Designing a minibinder against a betaproteobacterial thiol-disulfide oxidoreductase

Target sequence: MNDALAYPLTVYYDRSCPLCASEMHGLKALDSENRFALVDCSAADFDATLVHEAGIDPAQLMQIIHAQDAAGRWLRGVDVFVQVYAAAGLAPMVRLWSHPRLRPVFDRLYPWIARYRHWLTALGAQHFMHWLMGRLLRRRAKAMVAQSCANAACERRD

Starting binder sequence: QDSFSLSELLNIILGFIVFKFFDDDEEMFDAFYDFLEFLSNNGFSEKKLERVYELFEKFLEIRKRARR

Computed backbone of the complex, before any changes:
């Protein structure tokens, strides 16, 4: 059996972290095919039943990002970022996250970034993330309008 | 003395990381000008924006040499 992921992914993220929220909300807005859904694992009413059944300590969701595909398979860390950036159509970032020489570096760095994410928020990193995602979304919307105009021009000949 | 705060340095570093991943120079320039506007809205003085522009010029020279 091939190990292809079953969409959609359920991505567990920390909404109480403005940087994390800015990133995930922006990526979700770019996810036009609805390849993933977000679940806030910082919520007081978070239902950890599926996480417990998988043998995952719910505290780990707050340390390292996790996702589960529709077939029940779990992803964690950089593997989640590969998938959500791919779902958002951000091929350069997918190439970066998946780069064979850089992947071990990202695997080592990501836990530190996650550990210090609130310090990054205190430095204003969420504002940069919000700007970046907004720019990407505006570029996507501009491209969609251009494609619609081109299609209409072509279709008028019909 | 117009030294950058830690927050300002983080914004600059993050921006230049993003610019490294553009293949198309025209898109990169467009993104850079949007980035200058973002920095201005986040309290960068005109003198600091000029310094960021100078950094971008150096970045362009490094990028040009890497592509030779």
């Amino acid at each position: 059996m091939n190990d292809a992921l079953a969409y959609p992914l359920t991505v567990y993220y920390d909404r109480s972290c403005p940087l994390c929220a800015s990133e995930m909300h922006g990526l979700k807005a770019l996810d036009s095919e609805n390849r993933f859904a977000l679940v806030d694992c910082s919520a007081a009413d978070f239902d950890a039943t599926l996480v417990h059944e998988a043998g995952i300590d719910p505290a780990q969701l707050m340390q390292i990002i996790h996702a589960q595909d529709a077939a029940g398979r779990w992803l964690r860390g950089v593997d989640v970022f590969v998938q959500v950036y791919a779902a958002a159509g951000l091929a350069p970032m997918v190439r970066l996250w998946s780069h064979p020489r850089l992947r071990p570096v990202f695997d080592r760095l990501y836990p530190w970034i996650a550990r210090y994410r609130h310090w990054l928020t205190a430095l204003g990193a969420q504002h940069f993330m919000h700007w970046l995602m907004g720019r990407l979304l505006r570029r996507r919307a501009k491209a969609m309008v251009a494609q619609s105009c081109a299609n209409a021009a072509c279709e008028r000949r019909d | 003395q117009d030294s950058f705060s830690l927050s300002e340095l983080l914004n600059i570093i993050l921006g230049f990381i993003v610019f490294k991943f553009f293949d198309d120079d025209e898109e990169m320039f467009d993104a850079f000008y949007d980035f200058l506007e973002f920095l201005s809205n986040n309290g960068f003085s005109e003198k600091k924006l000029e310094r960021v522009y100078e950094l971008f010029e150096k970045f362009l020279e490094i990028r040009k040499r890497a592509r030779r």

All structures and binding effects described here come from computational prediction, not from measurement.

Each variant edits the template, the best binder so far. What happens on changing phenylalanine 21 to methionine, where the ring in the binder's first helix rests against target Leu96?

Prediction: The variant scores level with the template, which stays. Met21 keeps the Leu96 contact and also reaches target Met93, so a flexible nonpolar chain can apparently stand in for the ring.

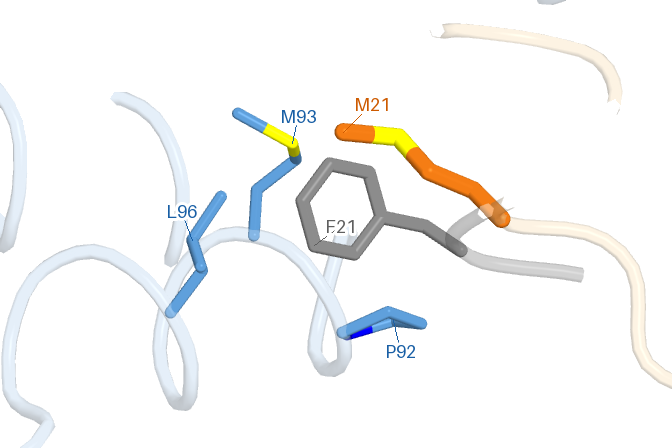
Phenylalanine 21 to methionine near target Pro92, Met93 and Leu96, with the old side chain gray, the new one orange and target residues blue. Here and below, any dashes link polar atoms that lie close in one sampled model; a bond that most other predictions lack is treated as absent in the text.

In the binder's second helix, Asp30 forms a salt bridge with target Arg135. What follows from changing aspartate 30 to glutamate?

Prediction: The score is about the same, and Asp30 stays. The longer acid pairs with target Lys142 instead, probably trading one positive partner for another of similar value.

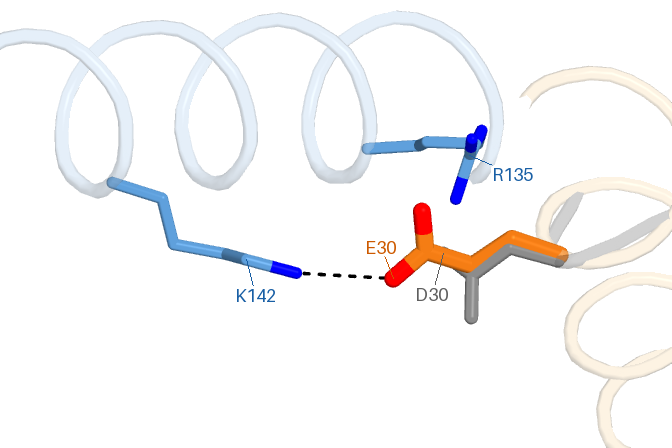
Aspartate 30 to glutamate, with target Arg135 and Lys142.

Binder Leu14, in the first helix, packs against target Phe128, while Ala31, in the second, touches target Arg135. How does a variant fare with leucine 14 to proline and alanine 31 to glutamine?

Prediction: It scores far below the template and yields no reliable bound structure. Proline tends to disrupt helices, making it a plausible cause, but the glutamine could also contribute.

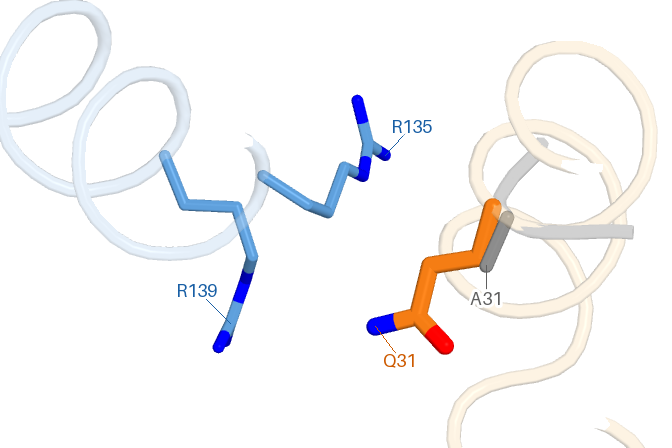
Alanine 31 to glutamine, with target Arg135 and Arg139.

Asp34, in the binder's second helix, also pairs with target Arg135. What is the effect of aspartate 34 to serine?

Prediction: This variant falls far below the template. Ser34 hydrogen-bonds to target Trp131, and binder Asp30 picks up target Lys142, but the salt bridge from position 34 is gone. A short neutral side chain seems a poor substitute for an acid facing arginine.

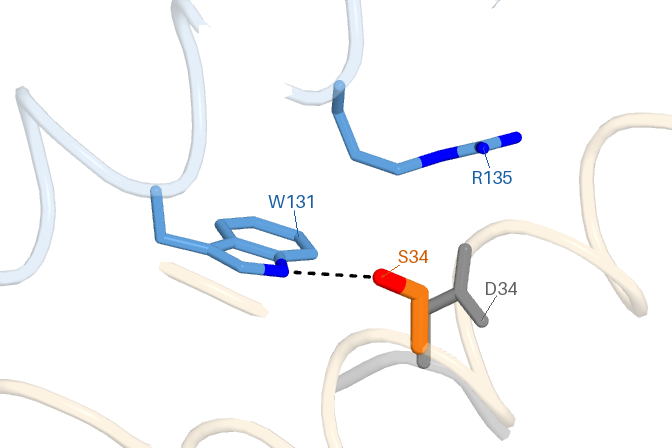
Aspartate 34 to serine, with target Trp131 and Arg135.

Binder Ala31 and Asp34 both meet target Arg135. What if alanine 31 to aspartate is combined with aspartate 34 to tryptophan?

Prediction: The pair scores far below the template, with no dependable placement on the target. The new acid does not rescue a variant lacking Asp34, though the bulky tryptophan or Asp31 itself may add to the damage.

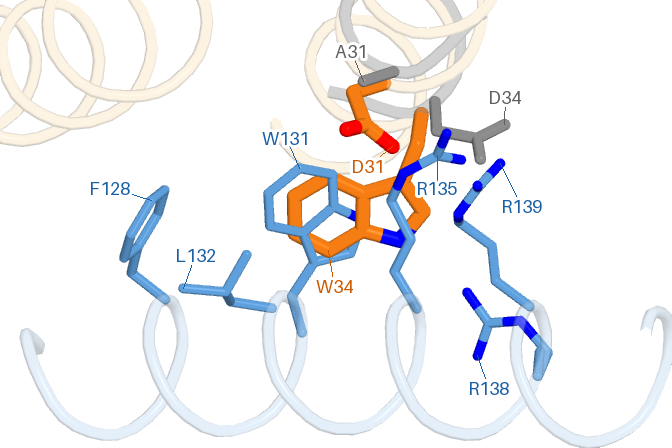
Alanine 31 to aspartate and aspartate 34 to tryptophan, laid onto the template's pose near target Trp131, Arg135 and Arg139.

Lys20, in the binder's first helix, has no consistent contact with the target. How does lysine 20 to methionine compare?

Prediction: It scores above the template and takes its place. Met20 makes no consistent contact either, so its contacts do not explain the gain. An effect on the binder's own fold is possible.

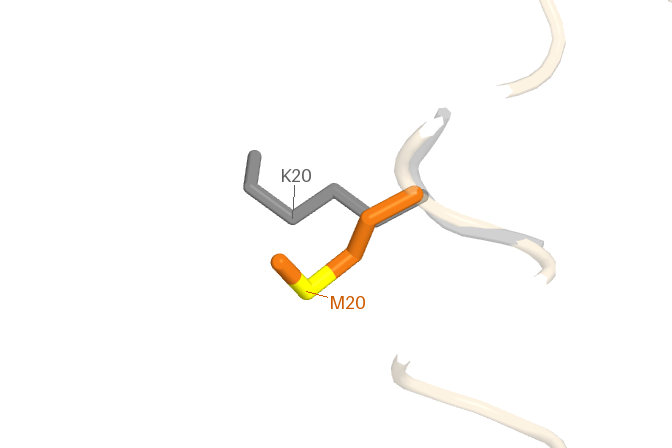
Lysine 20 to methionine, with no target residue close enough to draw.

In the Met20 template, first-helix Leu10 lies against target Leu120, Leu123 and Ala125, and binder Phe21 against target Met93 and Leu96. What comes of leucine 10 to threonine with phenylalanine 21 to arginine?

Prediction: The score drops far below the template's, and the complex cannot be modelled with confidence. Both edits bring polar groups to nonpolar patches, so either could be responsible.

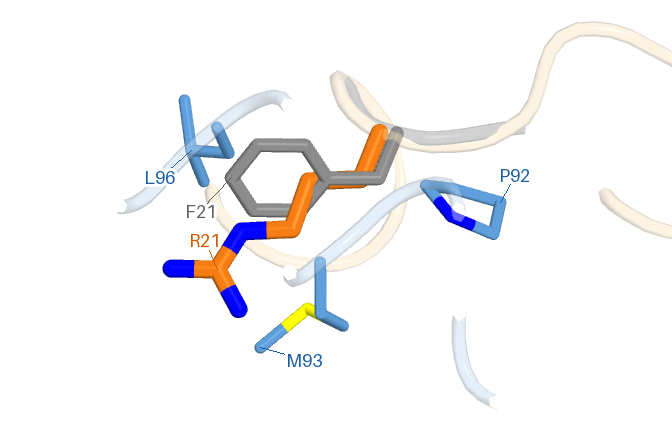
Phenylalanine 21 to arginine, with target Pro92, Met93 and Leu96.

Binder Phe21 covers target Met93 and Leu96, and binder Asp34 both leans on and pairs with target Arg135. What about phenylalanine 21 to leucine plus aspartate 34 to glutamine?

Prediction: Together they score far below the template, leaving the binding arrangement uncertain. Losing the charge at 34 is a likely cause, given the serine result, but Leu21 is not tested separately.

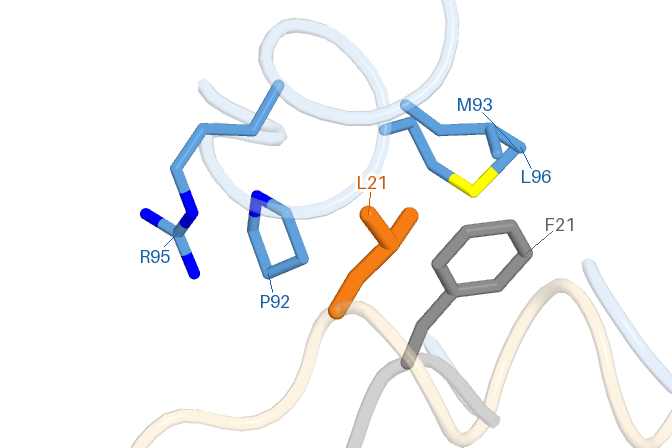
Phenylalanine 21 to leucine, with target Pro92, Met93, Arg95 and Leu96.

Binder Leu10 sits on target Leu120, Leu123 and Ala125. What does leucine 10 to phenylalanine do?

Prediction: The variant scores below the template. Phe10 touches the same residues and binder Leu6 settles against target Leu123, but binder Val18 loses target Leu132 and binder Phe21 loses target Met93. The larger ring may shift the first helix, loosening it farther along.

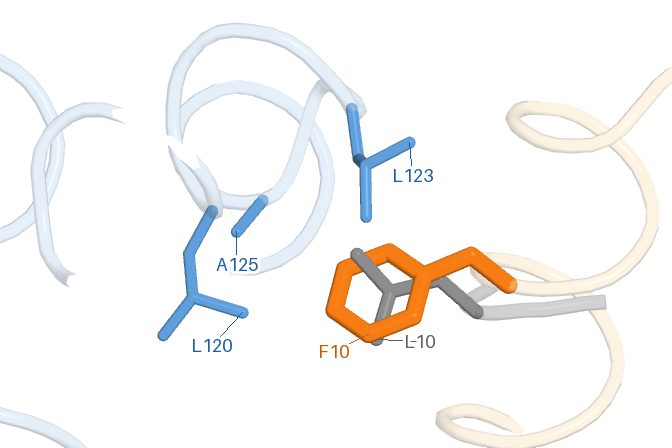
Leucine 10 to phenylalanine, with target Leu120, Leu123 and Ala125.

In the binder's second helix, Ala31 now only grazes target Trp131 and Arg135, while Phe35 packs against target Phe128 and Trp131. Where do alanine 31 to histidine and phenylalanine 35 to glycine leave the design?

Prediction: It scores far below the template, without a trustworthy pose. Glycine removes the aromatic packing and favors helices poorly, which could suffice, although histidine may also crowd the interface.

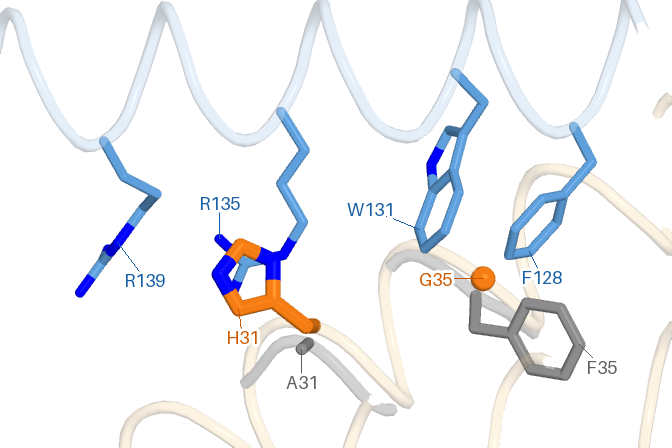
Alanine 31 to histidine and phenylalanine 35 to glycine, laid onto the template's pose beside target Phe128, Trp131, Arg135 and Arg139.

Asn11, in the binder's first helix, brushes target Phe128, and binder Asp30 now bridges to target Arg135 and Arg139. What results from asparagine 11 to methionine with aspartate 30 to tyrosine?

Prediction: The result is far below the template, and no convincing complex emerges. Tyrosine gives up the charge that glutamate preserved, a plausible cost, but the effect of Met11 cannot be separated out.

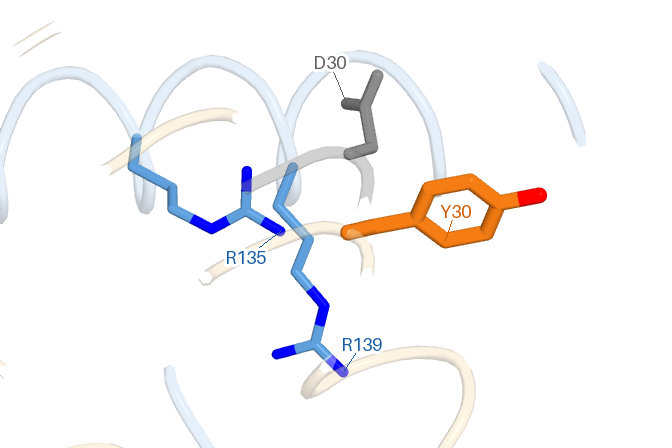
Aspartate 30 to tyrosine, with target Arg135 and Arg139.

Binder Leu14 rests on target Phe128. How does leucine 14 to methionine fare?

Prediction: It roughly ties with the template, so Leu14 remains. Met14 touches target Ala125 as well as Phe128, and binder Leu6 packs against target Leu123. Either nonpolar chain appears adequate here, and added contacts need not raise the score.

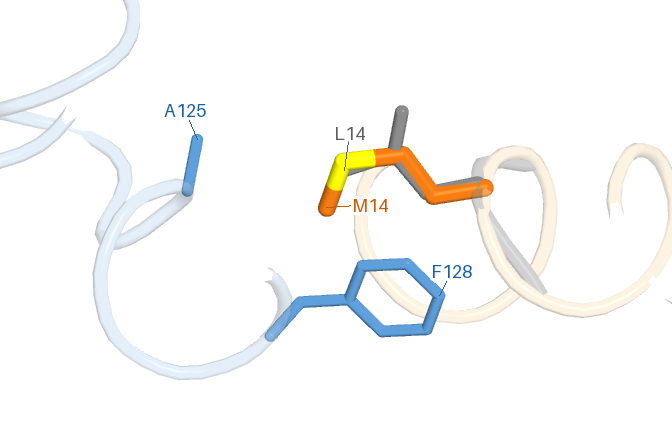
Leucine 14 to methionine, with target Ala125 and Phe128.

Binder Phe35 meets the rings of target Phe128 and Trp131. What is the outcome of phenylalanine 35 to isoleucine?

Prediction: This single edit scores far below the template and leaves no reliable pose. Being nonpolar is apparently not enough: short, branched isoleucine probably cannot reproduce the reach and flat surface of the ring.

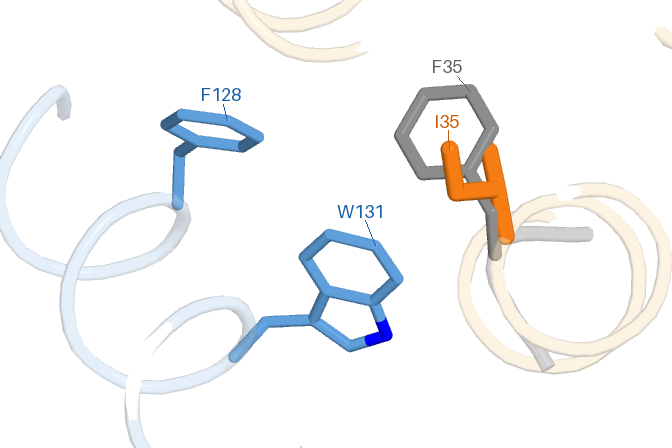
Phenylalanine 35 to isoleucine, with target Phe128 and Trp131.

Gly15, in the binder's first helix, just reaches target Phe128, which binder Phe35 contacts along with Trp131. What if glycine 15 to tyrosine accompanies phenylalanine 35 to isoleucine?

Prediction: The variant lands far below the template, again with an uncertain pose. Ile35 alone does as much, so this shows only that a ring at 15 does not compensate.

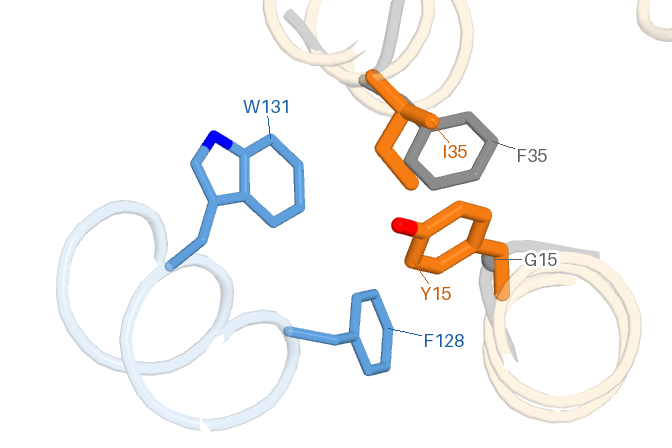
Phenylalanine 35 to isoleucine and glycine 15 to tyrosine, with target Phe128 and Trp131.

Early in the binder's first helix, Leu6 lightly touches target Leu123, and Ser7 hydrogen-bonds to that residue's backbone. What happens with leucine 6 to tryptophan and serine 7 to isoleucine?

Prediction: These edits score far below the template, with no well-defined complex. Isoleucine lacks serine's hydroxyl and tryptophan adds bulk, and either change might unseat this end of the helix.

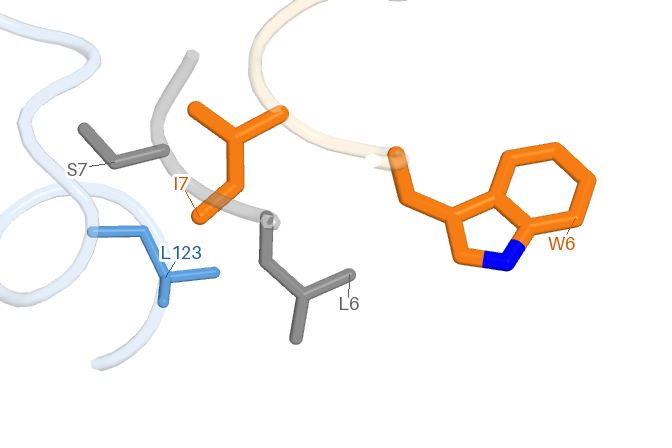
Leucine 6 to tryptophan and serine 7 to isoleucine, with target Leu123.

Binder Asp2 lies in a loop with no regular target contact, and binder Asn11 skims target Phe128. How do aspartate 2 to proline and asparagine 11 to tyrosine perform?

Prediction: The variant scores above the template, and both edits are carried forward. Tyr11 packs against target Gly124 and Phe128 and hydrogen-bonds to the backbone of Gly124, a loop residue, while binder Phe21 loses target Met93. Pro2 has no steady target contact, so tyrosine is the likelier contributor, though this pair cannot settle the credit.

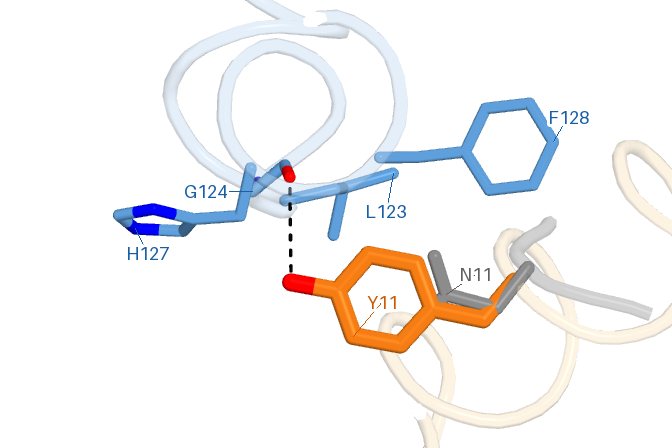
Asparagine 11 to tyrosine, with target Leu123, Gly124, His127 and Phe128.

With binder Tyr11 bonded to target Gly124 and lying against Phe128, what follows from tyrosine 11 to leucine?

Prediction: The variant scores far below the template, which keeps Tyr11. Leu11 only grazes those residues and loses the hydrogen bond. Binder Ser7 also trades its bond to target Leu123 for packing, and binder Asp34 packs less against target Arg135. New contacts from binder Glu27 to target Arg139 and binder Ala31 to target Arg135 do not compensate. Since Pro2 is unchanged, tyrosine matters here, probably through both its ring and its hydroxyl.

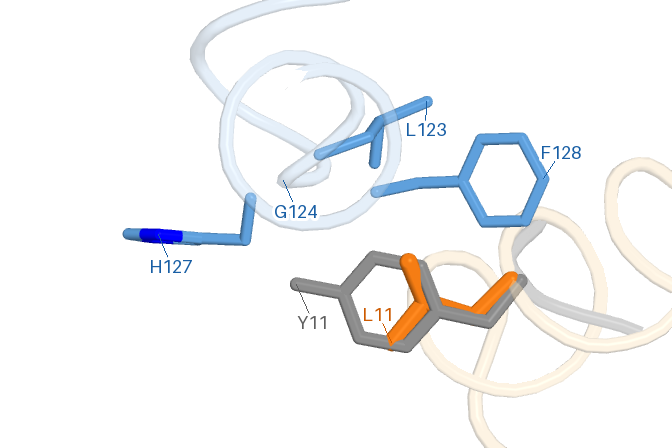
Tyrosine 11 to leucine, with target Leu123, Gly124, His127 and Phe128.

The best design carries aspartate 2 to proline, asparagine 11 to tyrosine and lysine 20 to methionine. It scores far above the start, with a confidently predicted interface.

Final binder sequence: QPSFSLSELLYIILGFIVFMFFDDDEEMFDAFYDFLEFLSNNGFSEKKLERVYELFEKFLEIRKRARR

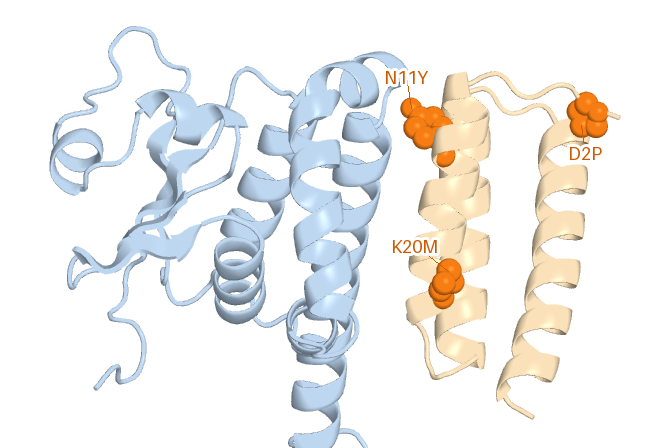
The final complex, with the target pale blue, the binder pale orange and side chains that differ from the start as orange spheres.

The predictions favor a binder that surrounds target Phe128 with nonpolar side chains. On the binder's first helix, that means leucine or methionine at 14 and Val18, which also reaches target Leu132. On the second, it means Phe35 and Phe38, both against target Phe128 and Trp131, with Phe38 also meeting His127. Val18 and Phe38 are never edited, so their case rests on contacts alone. Toward the edges, the predictions favor leucine at 10 for target Leu123 and Ala125, and phenylalanine or methionine at 21 for target Leu96.

Among polar contacts, the models favor Tyr11 and retain Ser7, bonded to the backbones of target Gly124 and Leu123 respectively. They also favor aspartate at 34 for target Arg135 and an acid at 30 for the nearby basic residues. Met20 helps without a steady target contact, while Pro2's contribution is unknown. The predictions argue against removing the charge at 34, replacing the ring at 35, enlarging Leu10 to phenylalanine or reducing Tyr11 to leucine. Proline within the first helix and polar groups on the nonpolar patches are also suspect, though seen only in paired edits.